The target is a GUN4 domain-containing protein from cyanobacteria, possibly just one domain of it. The binder, a 116-residue nanobody, sits on a patch of loops and helices rich in aromatic side chains. Every structure and outcome here comes from computation, not from experiment.

Target sequence: MFQNLETLLKAGKWRNADLETWNLMLKLTKREQEGWLRLEDVKNFPRQELRKMDQLWVKYSNGKFGFSVQKQIWLELGGKLDGEYDWNTFTKLGDRVGWRKNGDWLSYNSYTFSTNALSGHLPADRMVGSDYSFLFSRL

Starting nanobody: QVQLQESGGGLVQAGGSLRLSCVASGRAFPYMFMVWFRQAPGKERKFVAAISPGGTSYAESVKGRFTISRDNAKNTVHLQMNSLKPEDTAVYYCHSKDLRIPEYYWGKGTQVTVSS

Computed backbone of the complex, before any changes:
Amino acid sequence: MFQNLETLLKAGKWRNADLETWNLMLKLTKREQEGWLRLEDVKNFPRQELRKMDQLWVKYSNGKFGFSVQKQIWLELGGKLDGEYDWNTFTKLGDRVGWRKNGDWLSYNSYTFSTNALSGHLPADRMVGSDYSFLFSRL
Amino acid sequence: QVQLQESGGGLVQAGGSLRLSCVASGRAFPYMFMVWFRQAPGKERKFVAAISPGGTSYAESVKGRFTISRDNAKNTVHLQMNSLKPEDTAVYYCHSKDLRIPEYYWGKGTQVTVSS
């Protein structure tokens, strides 16, 4: 299941690896047709598979990217893992990882798909703050 | 494409109430998060309130006075603004993210003016 993701990460094909990560998340939750995760899909996300994807991101980015890198920043900013929606902390996360610049959220095509990006920049922002609270609790 | 249109702004005296609406067109609304921002003349755009499937969040300056809610059947988010103060005077913007793709949208804004 994760062999293509590993190949892309090892080759430094960061945009393709991000798209593959999202496609795997949709597949693991049976949400390919809808193209997005419900809150319940995030709450019950398979832990082992999430950790495997994260381990690959961390390994091939030398600790620069990965859900666990984003989780650490979230917690440092005072983020909680209780599912409460916290826009202020979420925007601070966005600033810290480079999903926001000058108070504006970047479009996907404006992301930096290289290791010159800020720490935690990838995987890309595909959820909202409460979703990330639950996702991070599954790590 | 998602298009956002704000309405419900106007002139109101301090202590009064207004109800803003933001209508989202072209997408299944229950899956988008929506944020109200406001911008006073010469100031930066500031967060007011947000709603997502996971709940709501408010700026400290509006807690207890403003309530954000959604009507998924009408693809509409509301901001009920009570106990209005002159410092609430601003252009109010609706801002959204489509949860199916990482795309972000802004409305054109609606003016709220609170007189003393």
């Amino acid at each position: 299941m994760f062999q293509n993701l590993e190949t892309l990460l090892k080759a430094g094909k960061w945009r393709n690896a991000d798209l593959e990560t999202w496609n795997l998340m949709l597949k693991l939750t049976k949400r390919e047709q809808e193209g997005w995760l419900r809150l319940e899909d995030v709450k019950n996300f398979p832990r082992q598979e999430l950790r495997k994807m994260d381990q690959l991101w961390v390994k091939y980015s030398n600790g620069k990217f990965g859900f666990s890198v984003q989780k650490q920043i979230w917690l440092e900013l005072g983020g909680k893992l209780d599912g409460e929606y916290d826009w202020n902390t979420f925007t601070k996360l966005g600033d810290r990882v480079g999903w926001r610049k000058n108070g504006d959220w970047l479009s996907y095509n404006s992301y930096t798909f290289s290791t010159n990006a800020l720490s935690g920049h990838l995987p890309a922002d595909r959820m909202v703050g409460s979703d990330y609270s639950f996702l991070f609790s599954r790590l | 494409q998602v298009q956002l249109q704000e309405s419900g702004g106007g002139l109101v005296q301090a202590g009064g109430s207004l109800r803003l609406s933001c209508v989202a067109s072209g997408r299944a609304f229950p899956y988008m998060f929506m944020v109200w921002f406001r911008q006073a003349p010469g100031k930066e755009r500031k967060f007011v309130a947000a709603i997502s499937p996971g709940g709501t969040s408010y700026a400290e300056s509006v807690k207890g006075r403003f309530t954000i809610s959604r009507d998924n059947a009408k693809n509409t988010v509301h901001l009920q603004m009570n106990s209005l103060k002159p410092e609430d005077t601003a252009v109010y913007y609706c801002h959204s993210k489509d949860l199916r793709i990482p795309e972000y949208y802004w409305g054109k804004g609606t003016q709220v003016t609170v007189s003393s």

Numbering runs sequentially along each chain, not by an antibody scheme. The site includes the target's Trp36, Tyr85, Trp87, Trp105, Tyr108 and the stretch from Ala124 to Asp131. Mutations are always in the binder, and the partners they touch belong to the target. Each mutant is made from, and compared with, the best design so far.

## Mutant 1

In CDR2, Ser52 rests against target Tyr85 and Val128, while Thr56 grazes Tyr85. What do Ser52Val and Thr56Ile do?

Together they are predicted to be harmless but no help, so the starting design stays. Neither new side chain keeps a steady contact, suggesting that the old contacts matter little.

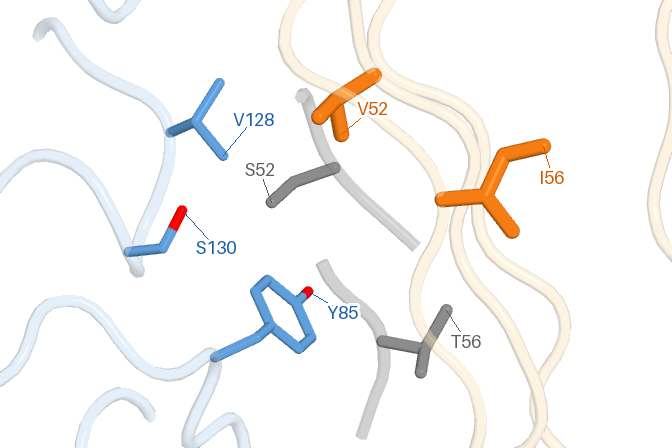
Ser52Val and Thr56Ile near target Tyr85, Val128 and Ser130, with old side chains gray, new ones orange and target residues blue. Each close-up shows one of several predicted models, with close polar atoms joined by dashes; the text goes by what most predictions agree on, which may be fewer bonds.

## Mutant 2

Tyr31 (CDR1) lies against target Trp36, and Val35 (CDR1) against Trp87. Gly54 (CDR2) and Leu99 (CDR3) only brush the target. How does a mutant with Tyr31Ser, Val35Leu, Gly54Ala and Leu99Ile fare?

It underperforms in silico and is dropped. No reliable pose emerges. Removing the ring beside Trp36 may hurt, but the mutations cannot be separated.

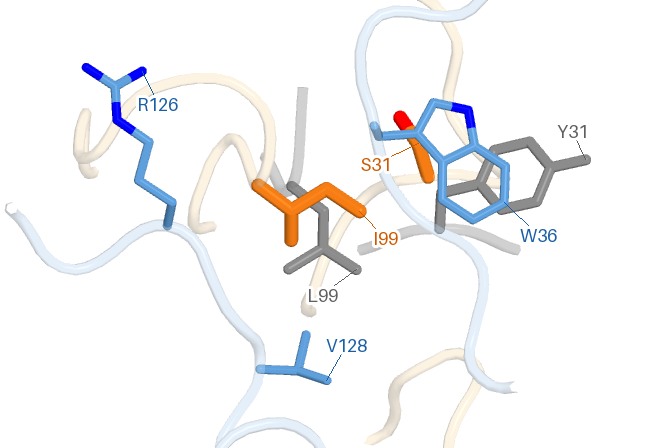
Leu99Ile and Tyr31Ser with target Trp36, Arg126 and Val128.

## Mutant 3

Pro102 (CDR3) touches target Tyr108, and Tyr104 (CDR3) meets Trp105 and Leu106 while hydrogen bonding to Asp125. Ile51 (CDR2) has no steady partner, and Gly54 hardly any. What follows from Ile51Leu, Gly54Arg, Pro102Met and Tyr104Lys?

The set is predicted to be harmful and is discarded. The model cannot place the binder confidently, leaving the cause open.

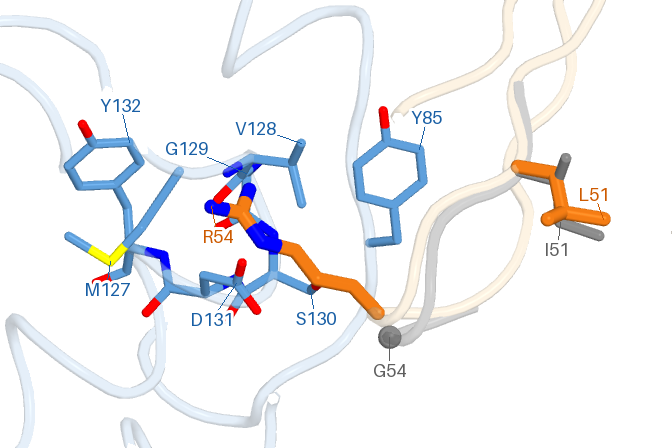
Gly54Arg and Ile51Leu, laid onto the earlier pose, near target Tyr85, Val128, Ser130 and Asp131.

## Mutant 4

Lys97 (CDR3) forms a salt bridge with target Asp125, touches Arg126 and hydrogen bonds to the Met127 backbone. Gly54 skims Leu39, Tyr85 and Ser130. What about Gly54Tyr with Lys97Leu?

This pair is expected to reduce affinity and is not kept. The pose is uncertain. Leucine cannot make lysine's polar bonds, a plausible cause, though the bulky tyrosine may contribute.

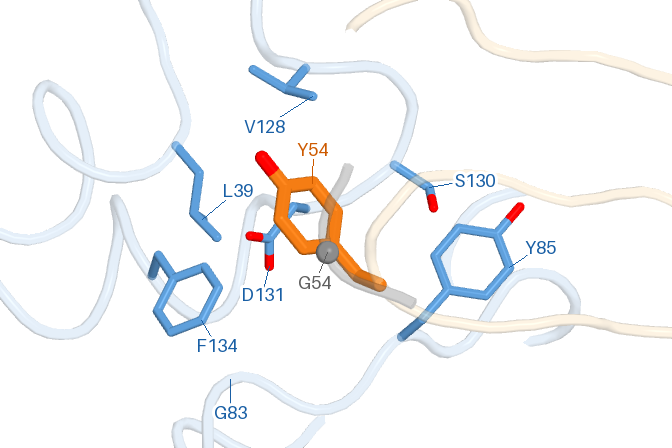
Gly54Tyr near target Leu39, Tyr85, Ser130 and Asp131.

## Mutant 5

Pro102 has only target Tyr108 as a partner. What does Pro102Ile do alone?

It brings a large predicted gain and becomes the best design so far. Ile102 packs against Tyr108, Tyr111, Ala124, Asp125 and Arg126, and its backbone hydrogen bonds to that of Tyr108. Lys97 adds a bond to the Asp125 backbone. Unlike proline, isoleucine has a backbone NH to donate, and its branched side chain probably fills the hollow better.

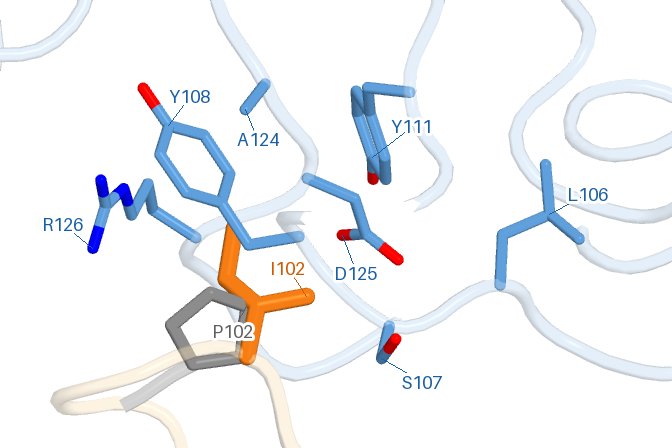
Pro102Ile among target Tyr108, Tyr111, Ala124, Asp125 and Arg126.

## Mutant 6

In CDR2, Gly55 grazes target Tyr85. Ser57 touches Tyr85 and Trp87 and hydrogen bonds to the Trp87 backbone. How do Gly55Arg and Ser57Phe compare?

The mutant outperforms in silico, and both mutations carry forward. Arg55 lies against Leu39, forms a salt bridge with Asp131, and hydrogen bonds to Ser130 and the Gly83 backbone. Phe57 gives up Trp87 and packs against Tyr85 and Ser130. Charge pairing and aromatic packing could both contribute.

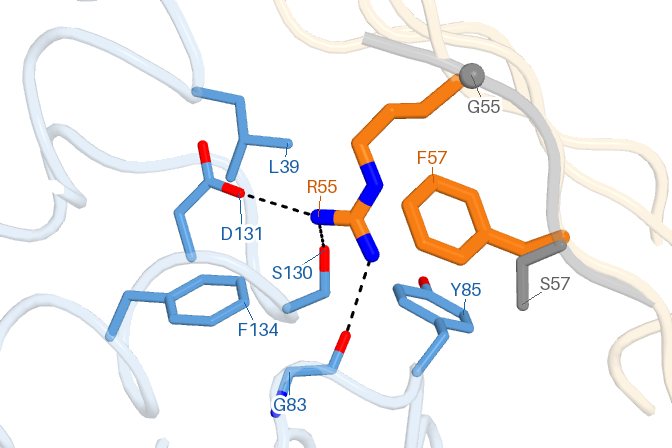
Gly55Arg and Ser57Phe, with the old binder laid onto the new pose, near target Leu39, Tyr85, Ser130 and Asp131.

## Mutant 7

Arg55 pairs with target Asp131, Lys97 pairs with Asp125, and Ile102 nestles by Tyr108 and Tyr111. What happens with Arg55Leu, Lys97Tyr and Ile102Tyr?

The mutant is far less likely to bind, by the model, and is set aside. It has no dependable pose. Removing both positive partners of the aspartates is a likely cause, and tyrosine may also fit poorly at 102.

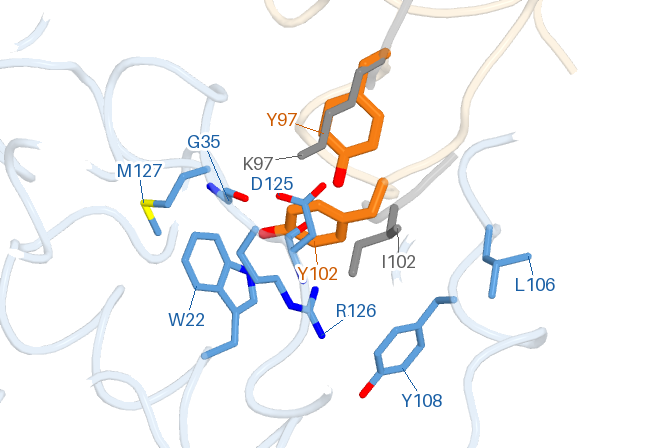
Ile102Tyr and Lys97Tyr, laid onto the earlier pose, near target Tyr108, Asp125, Arg126 and Met127.

## Mutant 8

Phe57 covers target Tyr85 and Ser130. In CDR3, Leu99 touches Trp36 and Val128, and Arg100 touches Gly35 and Trp36. What is the effect of Phe57Leu, Leu99Met and Arg100Trp?

The result is a predicted loss, so none is kept. Leu57 scarcely reaches its partners. Met99 packs against Arg126 and Val128, and Trp100 against Trp22, Asn23 and Leu26. Both leave Trp36, and the new contacts apparently fail to compensate.

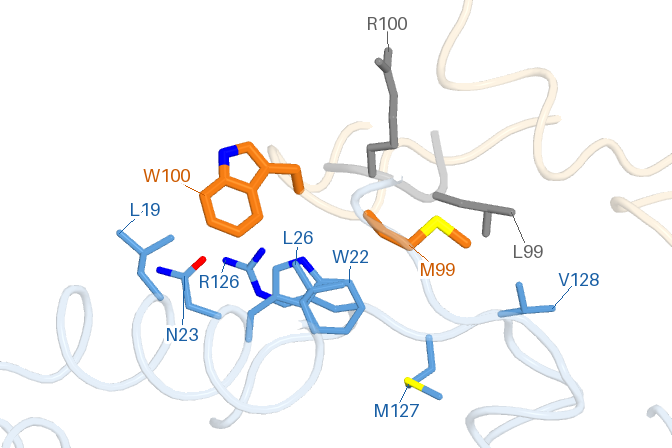
Arg100Trp and Leu99Met with target Trp22, Asn23, Leu26, Arg126 and Val128.

## Mutant 9

Tyr31 and Pro53 (CDR2) both touch target Trp36, while Tyr104 contacts Trp105, Leu106 and Asp125. Where do Tyr31His, Pro53Ala and Tyr104His lead?

They are predicted to be helpful, and all three join the best design so far. His31 and Ala53 stay on Trp36, while His104 retains only Trp105. Elsewhere, binder Leu99 reaches Met127 and Glu103 hydrogen bonds to Ser107, but Arg55 loses its bond to Ser130. These mixed changes do not clearly explain the gain.

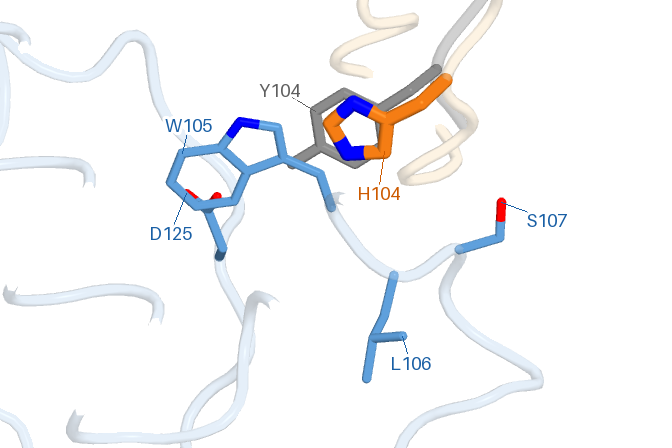
Tyr104His beside target Trp105, Leu106, Ser107 and Asp125.

## Mutant 10

Pro30 (CDR1) brushes target Trp36, Leu99 lies against Trp36, Met127 and Val128, and Ile102 sits among Tyr108, Tyr111 and residues 124 to 126. What do Pro30Ala, Leu99Asn and Ile102Val do?

Expected to reduce affinity, they are left behind. Ala30 has no steady partner, and Asn99 loses Trp36 and Val128. Val102 keeps the backbone bond but misses Ala124 and Asp125. Thinner hydrophobic packing may be responsible, along with the loss of Arg55's salt bridge.

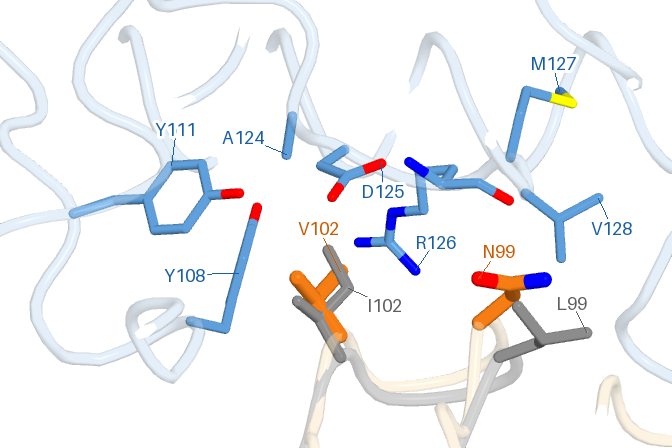
Ile102Val and Leu99Asn with target Tyr108, Tyr111 and Ala124 through Val128.

## Mutant 11

Arg55 and Lys97 hold target Asp131 and Asp125, Arg100 contacts Glu34, Gly35 and Trp36, and Ile102 adjoins Tyr108. How do Arg55Met, Lys97Phe, Arg100Asn and Ile102Leu fare?

They are predicted to be very harmful and are dropped. No trustworthy pose appears. As in mutant 7, both aspartates lose their positive partners, which may matter most, though no mutation is isolated.

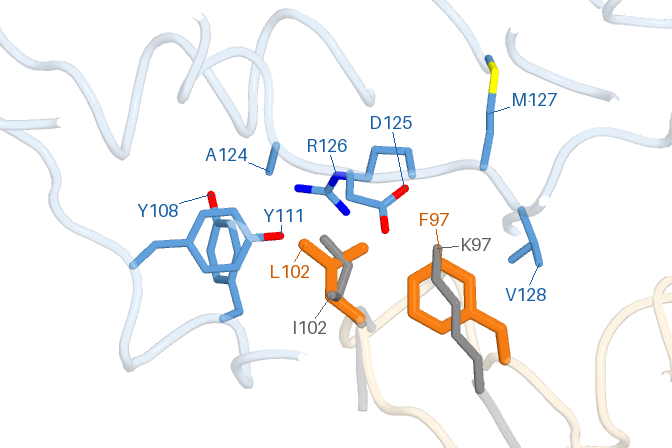
Ile102Leu and Lys97Phe near target Tyr108, Tyr111, Asp125 and Met127.

## Mutant 12

Phe33 (CDR1) packs against target Tyr85 and Val128, and Leu99 against Trp36, Met127 and Val128. What comes of Phe33Arg with Leu99Gly?

A large predicted loss rules the pair out. The pose shifts, and Arg33 pairs with Asp131 while Arg55 loses that bridge and approaches the like-charged target Lys43. Gly99 offers just a backbone bond to Arg126, and binder Ala53 and Arg100 leave Trp36. The two hydrophobic side chains probably helped hold the binder in place.

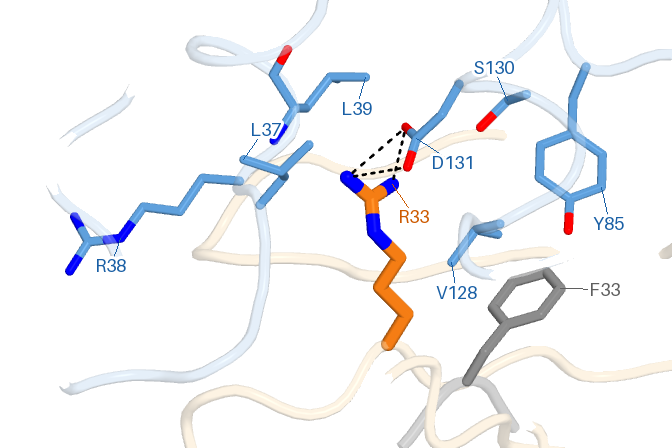
Phe33Arg near target Leu39, Tyr85, Val128 and Asp131.

## Mutant 13

Ile102 shares a backbone bond with target Tyr108, and His104 rests on Trp105. What about Ile102Tyr and His104Ile?

This mutant underperforms badly in silico and is not kept. Tyr102 hydrogen bonds to Tyr111 and Asp125 but loses the backbone bond and the packing against Ala124 and Arg126. Binder Lys97 and Glu103 also lose hydrogen bonds. Ile104 still touches Trp105, so an oversized ring at 102 is the likelier, though unproven, cause.

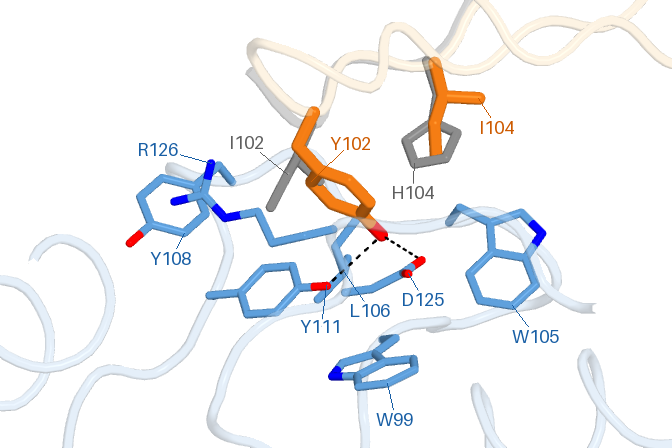
Ile102Tyr and His104Ile with target Trp105, Tyr108, Tyr111 and Asp125.

## Mutant 14

Ala28 (CDR1) has no steady contact with the target. What does Ala28Ser do?

It is predicted to be neutral, and alanine stays. Serine finds no partner either, which probably explains the result.

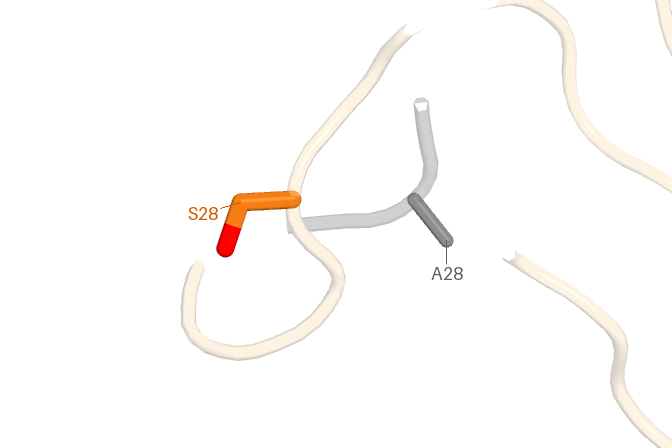
Ala28Ser, with no target residue close enough to draw.

## Mutant 15

Glu103 (CDR3) hydrogen bonds to target Ser107. How does Glu103Asp compare?

The model finds it about as likely to bind, so glutamate stays. The shorter acid still reaches Ser107, and the loss of binder Arg100's bond to the Glu34 backbone seems to cost little.

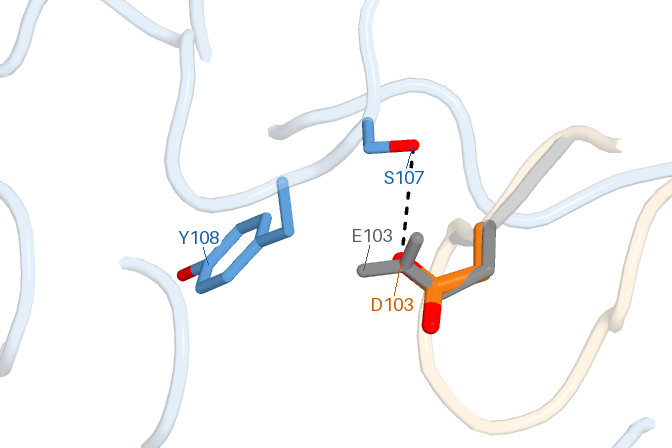
Glu103Asp beside target Ser107 and Tyr108.

## Mutant 16

Pro30 grazes target Trp36 and Ser52 grazes Val128, while Gly54 and Thr56 lack steady partners. What follows from Pro30Asp, Ser52Thr, Gly54Asp and Thr56Ile?

The combination is expected to enhance affinity and is adopted. Asp54 packs against Arg38 and hydrogen bonds to the Leu39 backbone. Binder Arg55 gains contacts with Arg38, Val128 and the Leu37 backbone. The other three remain peripheral, so an acid beside the target's positive Arg38 is a plausible explanation, though untested alone.

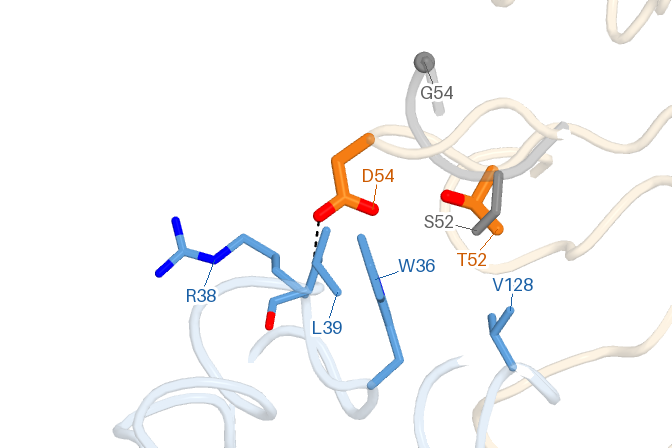
Gly54Asp and Ser52Thr with target Trp36, Arg38, Leu39 and Val128.

## What the predictions favor

Mutant 16 is the overall best, combining the mutations of mutants 5, 6, 9 and 16. It far outperforms the starting design in silico, with a confidently modelled interface.

Final nanobody: QVQLQESGGGLVQAGGSLRLSCVASGRAFDHMFMVWFRQAPGKERKFVAAITADRIFYAESVKGRFTISRDNAKNTVHLQMNSLKPEDTAVYYCHSKDLRIIEHYWGKGTQVTVSS

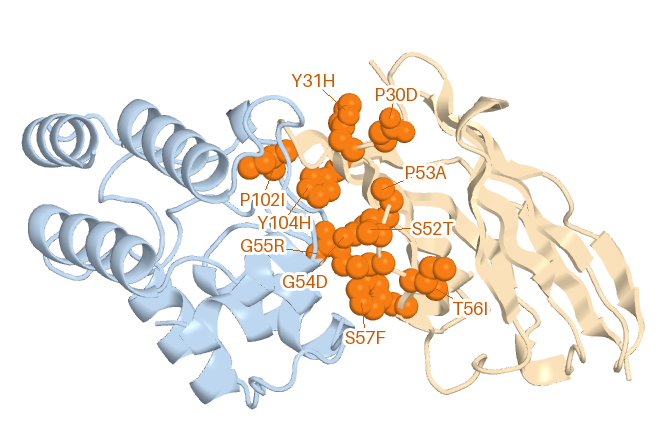
The final complex, with the target pale blue, the binder pale orange and side chains that differ from the start as orange spheres.

The clearest preference is for isoleucine at binder position 102, packed beside target Tyr108 and Tyr111 with a backbone bond to Tyr108. Proline is predicted to be much weaker. Valine, leucine, methionine and tyrosine appear only in losing combinations.

The predictions also favor positive partners for the target's aspartates: Lys97 for Asp125 and Arg55 for Asp131. Every mutant replacing Lys97 lacks a reliable pose, though each carries other mutations too. Asp54 appears to suit the spot beside target Arg38.

Around these, the favored design covers target Tyr85 and Trp87 with Phe33, Phe57 and the framework's Phe37 and Phe47. His31, Ala53 and Leu99 meet target Trp36, His104 meets Trp105, and either acid at 103 reaches Ser107. Positions 28, 52 and 56 seem tolerant.

The predictions argue against swapping the salt-bridging residues for uncharged ones, crowding position 102 with a ring, or giving up hydrophobic packing at 33 and 99.